The target was a LysM peptidoglycan-binding domain-containing protein from Nonlabens sp.

Target sequence: MVKEKYQSVLDLGEKLNIQNGDVKINGDTLEIRGTAATPYHKNLLLDEIKKIGGASPSDLIADIKVADESIYAKHVVKNGESLSLIATHYFKNPLRYRQIFVANIDILKNPDLIHTGQELVIPNL

Starting nanobody (VHH), numbered sequentially along the chain: DVQLQASGGGSVQAGGSLRLSCVASQNILDDYIMGWYRQVPGSQRERVALIFGRVKKYAGSVEGRFTISRDNAKNSIYLQMNNLKPEDSAVYYCRAQGSNDYWGQGTQVTVSS

Structure prediction before any mutation:
């Protein structure tokens, strides 16, 4: 059944704390809606959908809104991370560390000096 | 070696506006974080605004009044300063941060009450 096929999308939505979620089955089509906190969370859901149903699945309609489109994500620095590694994670391009640095100048003095536990804004590009 | 030429400073009454320009001698805006800093005598330079790509950030004291922008075709960045206050009086410097660190010579802004 279509809901079972996409169960990992529904589980990810719960993990990401999607707000105002709604799931309907309309014939052979799963209709899902809700509000992701950030564009990054929405993209994680869209990537999971693509993994299961391909780029344009005919059996799923998703209407996922974003609560805060002023940023791409928030990121808590993990042990051993650099801005370049964080940029690679979010943008697949380590040179995007420069955008992250500019977005966080209030708490970062130097792009090479970040600390575990700092919360960084990941900007929209 | 990159040269940065800042201009557009001057004297203005409080509430007035000025536009600063910084021209780079080479095409560096896609590779360098560009910014404006300011300094009053006896103090350290303070960060006013940064730009890289479309991402901009301002010091809290100037947000809503100052706008940084760039023009890649002219190798230039700008600082539009509106609603100027006497405390905005300083020497303003442009900076390029990347594989090297370049500073302009500065342009004086004086705001009288």
């Amino acid at each position: 059944m279509v809901k079972e096929k996409y169960q990992s999308v529904l589980d990810l939505g719960e993990k990401l704390n999607i707000q105002n979620g709604d799931v309907k089955i309309n014939g052979d089509t799963l209709e899902i809606r809700g509000t992701a906190a950030t564009p990054y969370h929405k993209n994680l859901l869209l990537d999971e959908i693509k993994k299961i149903g391909g780029a344009s699945p005919s059996d799923l309609i998703a209407d996922i809104k974003v609560a805060d489109e002023s940023i791409y994500a928030k990121h808590v620095v993990k042990n051993g991370e650099s801005l370049s590694l964080i940029a690679t994670h979010y943008f697949k391009n380590p040179l995007r560390y420069r955008q992250i640095f500019v977005a966080n100048i209030d708490i970062l003095k130097n792009p090479d000096l970040i600390h575990t536990g700092q919360e960084l804004v990941i900007p929209n590009l | 070696d990159v040269q940065l030429q800042a201009s557009g400073g001057g004297s203005v009454q409080a509430g007035g506006s000025l536009r600063l320009s910084c021209v780079a001698s080479q095409n560096i805006l896609d590779d360098y974080i560009m910014g404006w800093y300011r300094q009053v005598p006896g103090s350290q330079r303070e960060r006013v605004a940064l730009i890289f790509g479309r991402v901009k950030k301002y010091a809290g004291s100037v947000e809503g009044r100052f706008t940084i922008s760039r023009d890649n075709a002219k190798n230039s960045i700008y600082l539009q300063m509106n609603n100027l206050k006497p405390e905005d009086s300083a020497v303003y410097y442009c900076r390029a941060q990347g594989s090297n660190d370049y500073w302009g010579q500065g342009t004086q802004v004086t705001v009288s009450s």

All structures and outcomes here were computed rather than measured, with each effect judged by comparing predicted interfaces.

The first variant, L50R in the binder's CDR2, ranked worse than the starting design, which served as the reference until something outranked it. Neither could be placed reliably on the target, so no contact explained the cost of trading leucine for a long, charged side chain.

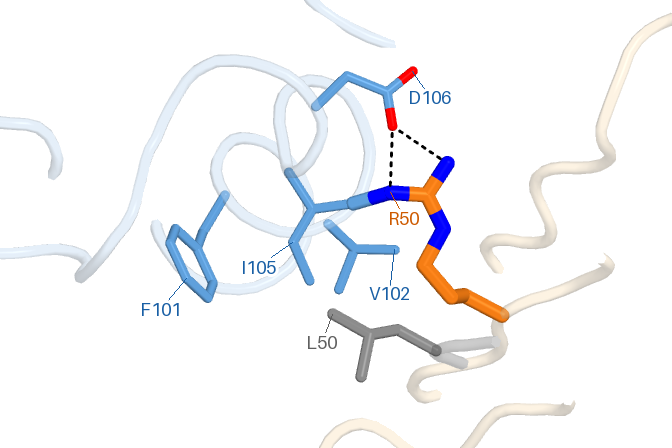
L50R near target F101, V102, I105 and D106, with the old side chain in gray, the new one in orange and target residues in blue. Here and below, any dashes link polar atoms that lie close in one sampled model; the text counts only contacts that most of the models share.

I33D, which put an acid in place of a hydrophobic CDR1 residue, was predicted to bind more weakly. The binding arrangement was again too uncertain to interpret, and isoleucine stayed.

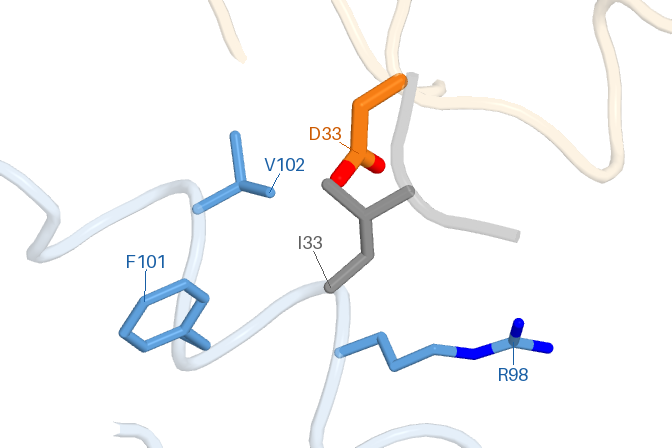
I33D beside target R98, F101 and V102.

With I51Y in CDR2, the ranking hardly moved. The larger, aromatic side chain left the nanobody's placement unresolved and was not kept.

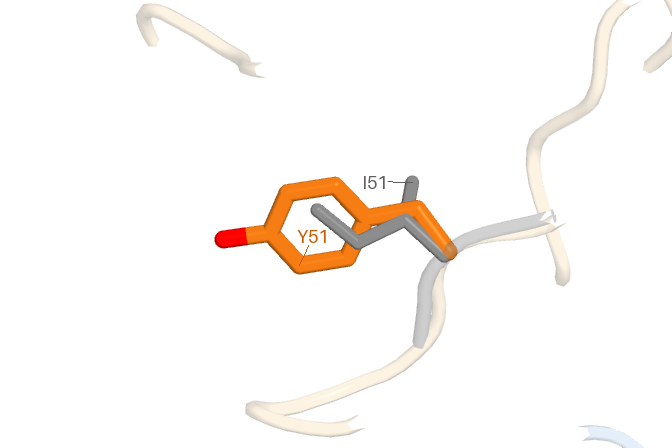
I51Y, with no target residue close enough to be drawn.

G53D, also in CDR2, ranked better and became the reference. The nanobody now had a credible position, in which D53 lay against target Q99 and formed a hydrogen bond with it. A carboxylate is a good acceptor for a glutamine amide, though replacing flexible glycine may also have steadied the loop.

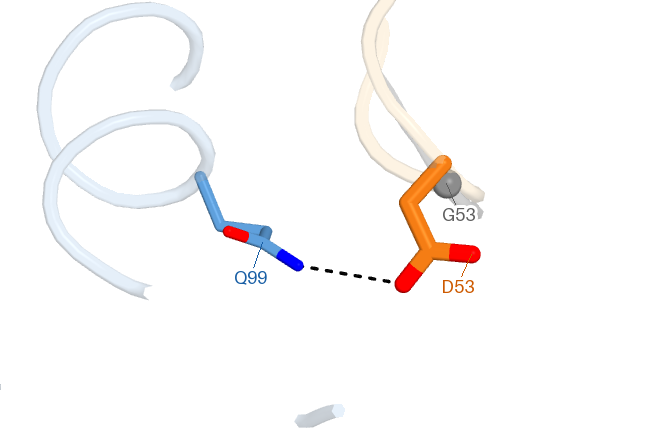
G53D with target Q99.

Changing the CDR1 aspartate to its neutral amide, D30N, made no appreciable difference. Both side chains only grazed target R98, suggesting that the charge contributed little from there. The reference kept D30.

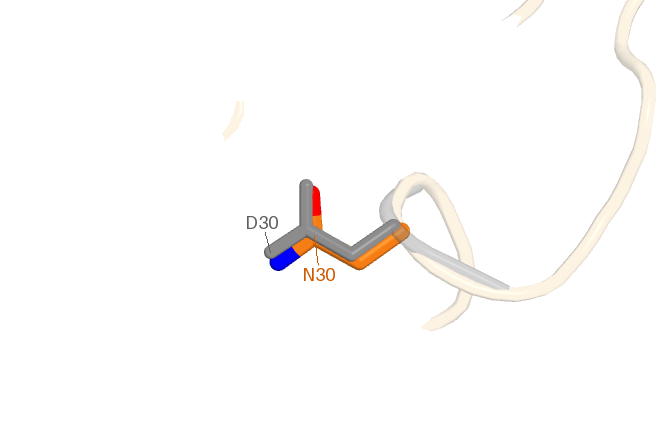
D30N, with no target residue within drawing distance.

The CDR2 variant K57L was predicted to bind far more weakly and was dropped. Lysine had rested against target V102 and I105 while forming a salt bridge with target D106; with leucine, the complex could no longer be modelled with confidence. Either the lost charge or the branched shape could have been responsible, and this variant alone could not separate them.

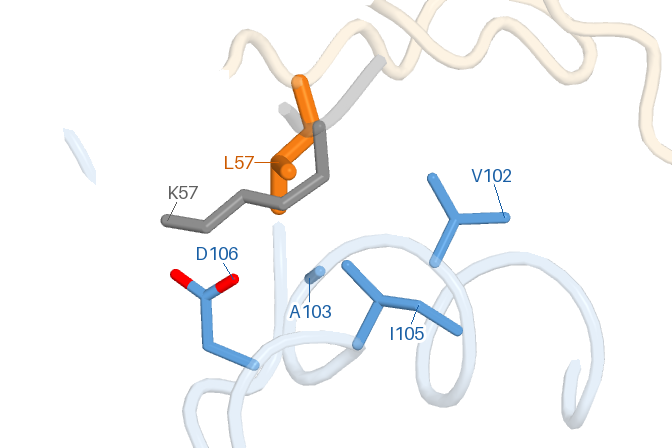
K57L among target V102, A103, I105 and D106.

F52D in CDR2 ranked about level with the reference and was not adopted. Phenylalanine had packed against target R98 and Q99, whereas aspartate stayed against R98, formed a salt bridge with it and hydrogen-bonded to Q99.

Contacts also shifted elsewhere. A backbone hydrogen bond to target R98 passed from binder D31 to D30, and binder I33 lost its packing against that arginine. Binder R47 exchanged a hydrogen bond to the backbone of target I105 for a salt bridge with target D106. The gains and losses appeared to cancel, so a steady ranking concealed a rearranged interface.

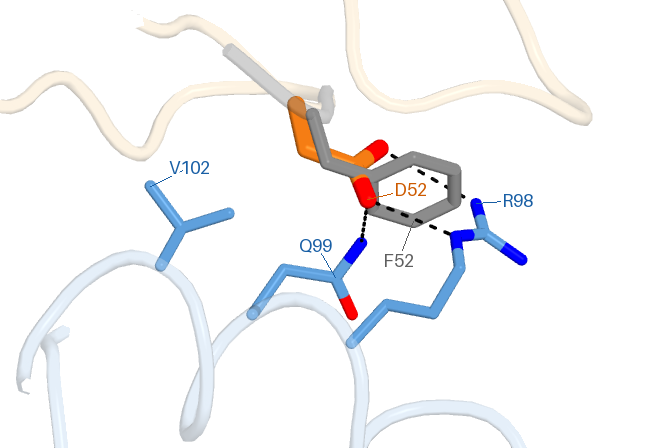
F52D alongside target R98, Q99 and V102.

D53N in CDR2 ranked far worse, and aspartate was retained. The reference had packed against and hydrogen-bonded to target Q99 here, but the variant had no dependable binding geometry. Asparagine is nearly the same size as aspartate, so the loss of charge or the swap of an acceptor oxygen for a donor group was a possible cause.

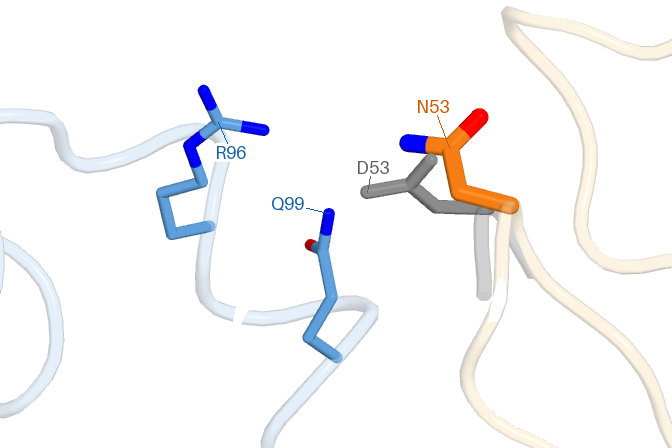
D53N near target R96 and Q99.

Shortening the CDR2 lysine with K57A gave a design predicted to bind more tightly, and the reference now carried G53D and K57A. Alanine preserved the packing against target V102 and I105 while giving up the salt bridge to target D106. That bridge was evidently dispensable, which made lost charge a poor explanation for K57L. More plausibly, a methyl group fitted this hydrophobic stretch of helix, flexible lysine could adapt to it, and branched leucine could not.

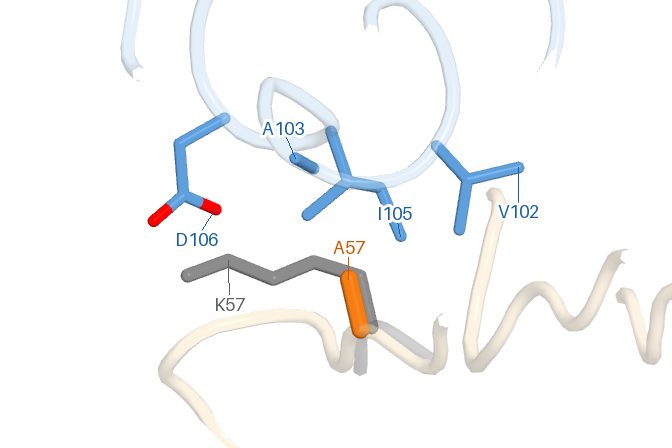
K57A with target V102, A103, I105 and D106.

D31V in CDR1 left predicted binding essentially unchanged and was not carried forward. Both residues hydrogen-bonded to target R98 through their own backbone, which probably explained why such different side chains were interchangeable.

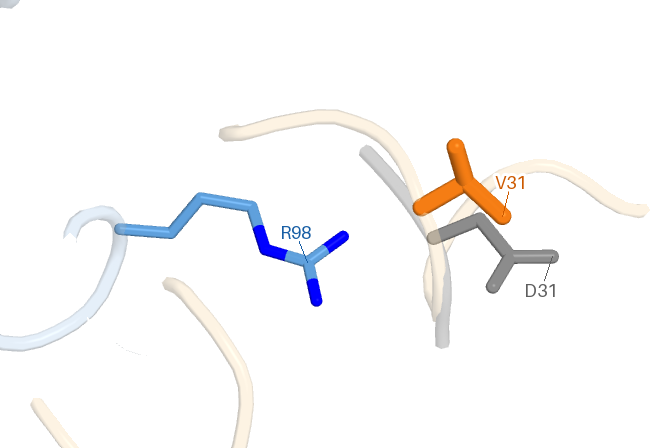
D31V next to target R98.

L50F in CDR2 ranked worse than the reference. Leucine could now be seen lying against target F101, V102 and I105. Phenylalanine touched the same residues, but binder R47 lost its packing against target I105. The ring may have disturbed that neighbor without reaching any new partner, and leucine stayed.

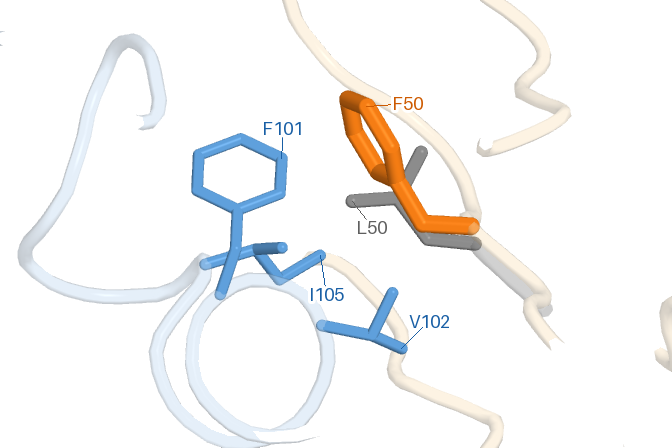
L50F facing target F101, V102 and I105.

Glutamate at CDR2 position 52, F52E, was predicted to bind far more weakly. Where phenylalanine had leaned on target R98 and Q99, no reliable arrangement remained, and the change was discarded. Since aspartate had been tolerated, negative charge alone was an unlikely cause. The extra methylene might have misplaced the carboxylate, although the two acids were tested on different references, one before K57A and one after.

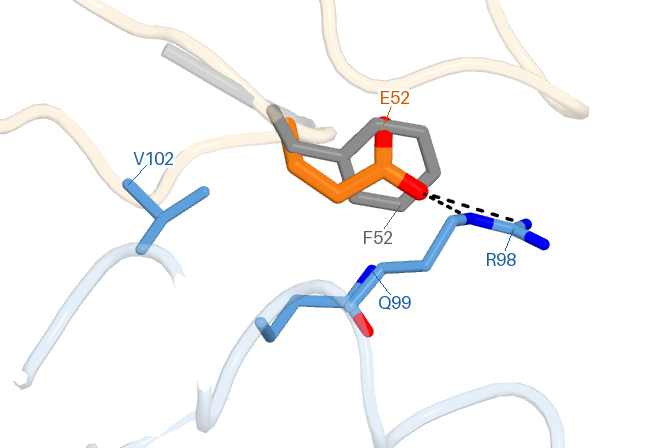
F52E beside target R98, Q99 and V102.

In the binder's CDR3, Q97F ranked about the same as the reference. Glutamine had only brushed target F101, while phenylalanine settled against P111 in a target loop. Aromatic rings often pair well with proline, but this contact brought no clear advantage and glutamine was kept.

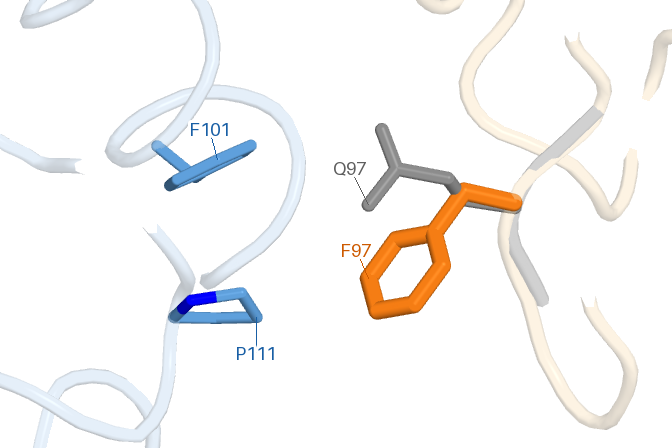
Binder change Q97F with target F101 and P111.

The CDR2 change L50Y ranked far worse and was set aside. Tyrosine maintained leucine's contacts with target V102 and I105 but lost the one with target F101. Together with L50F and L50R, this suggested a hydrophobic site suited to a medium-sized aliphatic residue, where extra bulk was costly and a hydroxyl on the ring costlier still.

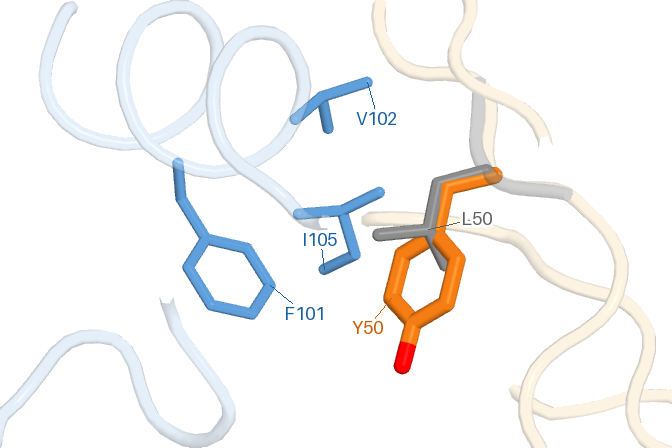
L50Y near target F101, V102 and I105.

D53S in CDR2 was predicted to bind about as well as the reference, which kept aspartate. Serine made only glancing contact with target Q99 and lacked aspartate's hydrogen bond to it. This qualified the earlier reading of the position: at least with A57 present, neither that bond nor the charge was essential. The contacts did not explain why serine was tolerated when asparagine had not been.

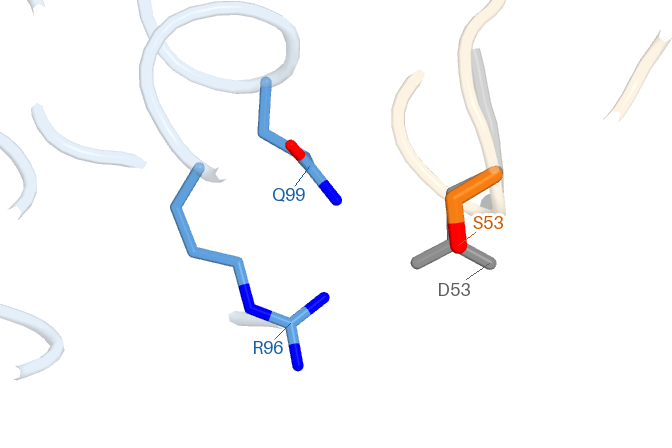
D53S with target R96 and Q99.

Predicted binding was far weaker with I33S in CDR1, so the reference stood. Isoleucine had nestled against target R98 and F101, whereas the serine variant could not be positioned with any certainty. Given the earlier result for I33D, a likely reading was that the target's aromatic ring and the carbon stem of its arginine needed a sizable nonpolar partner.

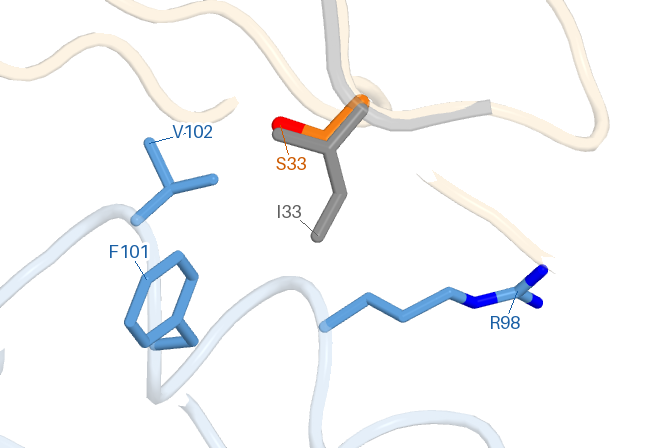
I33S, laid onto the reference's pose, with target R98, F101 and V102.

V55W in CDR2 ranked far worse and was not kept. Valine had fitted among target Q99, V102, A103 and P123. Tryptophan retained only the packing against Q99, while adding a hydrogen bond to the backbone of target N124. The indole was probably too large for valine's niche, and the new bond did not appear to repay the lost packing.

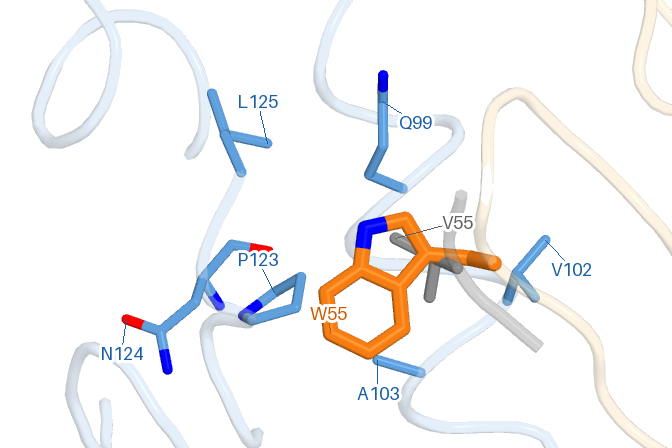
V55W among target Q99, V102, A103, P123, N124 and L125.

Y58S in CDR2 ranked better and joined G53D and K57A in the reference. Tyrosine had merely skimmed target I105 and D106, and serine skimmed only I105, so the notable differences lay elsewhere. In the binder's framework, R47 gained a hydrogen bond to the backbone of target K109, and the backbone of G60 gained one to target D106. Meanwhile, binder D31 lost its backbone bond to target R98. Removing the ring may have let the framework settle more favorably against the target.

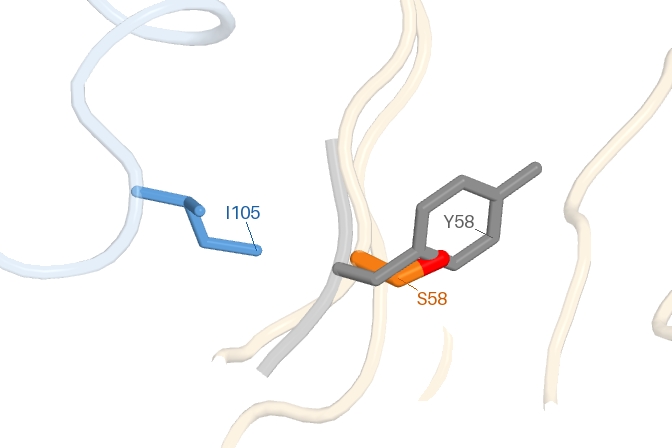
Y58S beside target I105.

A59T in CDR2 produced no clear change in ranking and was not adopted. Alanine had been in marginal contact with target I105 and D106. Threonine pressed more fully against I105, apparently without adding much.

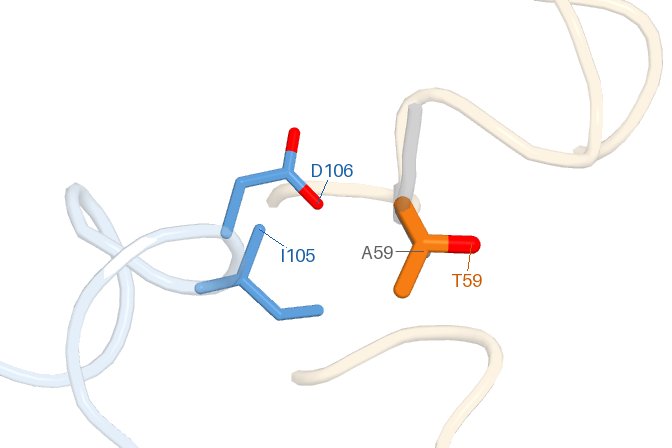
A59T with target I105 and D106.

The best design overall therefore carried G53D, K57A and Y58S. It ranked far better than the start, and its interface was predicted with confidence.

Final sequence: DVQLQASGGGSVQAGGSLRLSCVASQNILDDYIMGWYRQVPGSQRERVALIFDRVKASAGSVEGRFTISRDNAKNSIYLQMNNLKPEDSAVYYCRAQGSNDYWGQGTQVTVSS

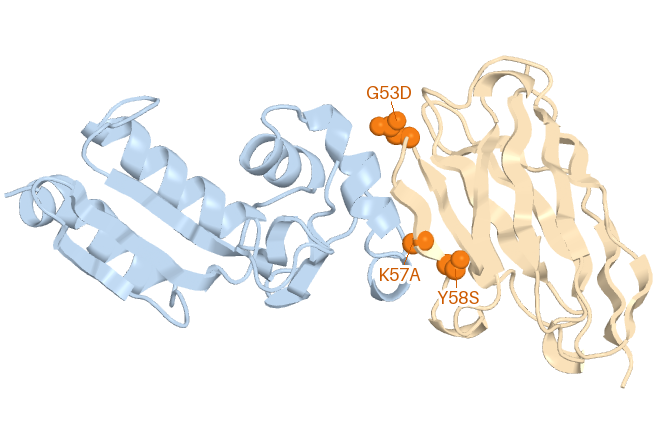
The whole final complex, with the target in pale blue, the binder in pale orange and side chains that differ from the start as orange spheres.

The predictions favored a binder that covered the target's helical surface from R98 to D106 with closely fitting nonpolar side chains, mostly from CDR2. Binder L50 lay on target F101, V102 and I105, and binder V55 on target Q99, V102, A103 and P123. Small A57 met target V102 and I105, while I33 from the binder's CDR1 covered target R98 and F101. Binder F52 rested on target R98 and Q99, where aspartate had offered a comparable polar alternative.

Around that core, the favored design made hydrogen bonds, often involving backbone atoms. Binder R47 reached the backbone of target I105, L108 and K109, binder R54 reached that of target L125, and the backbone of binder G60 bonded to target D106, although none of these binder positions was varied. Binder position 53, beside target Q99, did best with aspartate or serine, and position 58 did better with serine than with tyrosine. The changes tried at binder positions 30, 31, 51, 59 and 97 mattered little.

The predictions disfavored small polar residues at binder position 33, aromatic rings or arginine at 50, glutamate at 52, glycine or asparagine at 53, tryptophan at 55 and leucine at 57. On this target's hydrophobic patch, they favored compact aliphatic side chains matched to the available space over larger ones.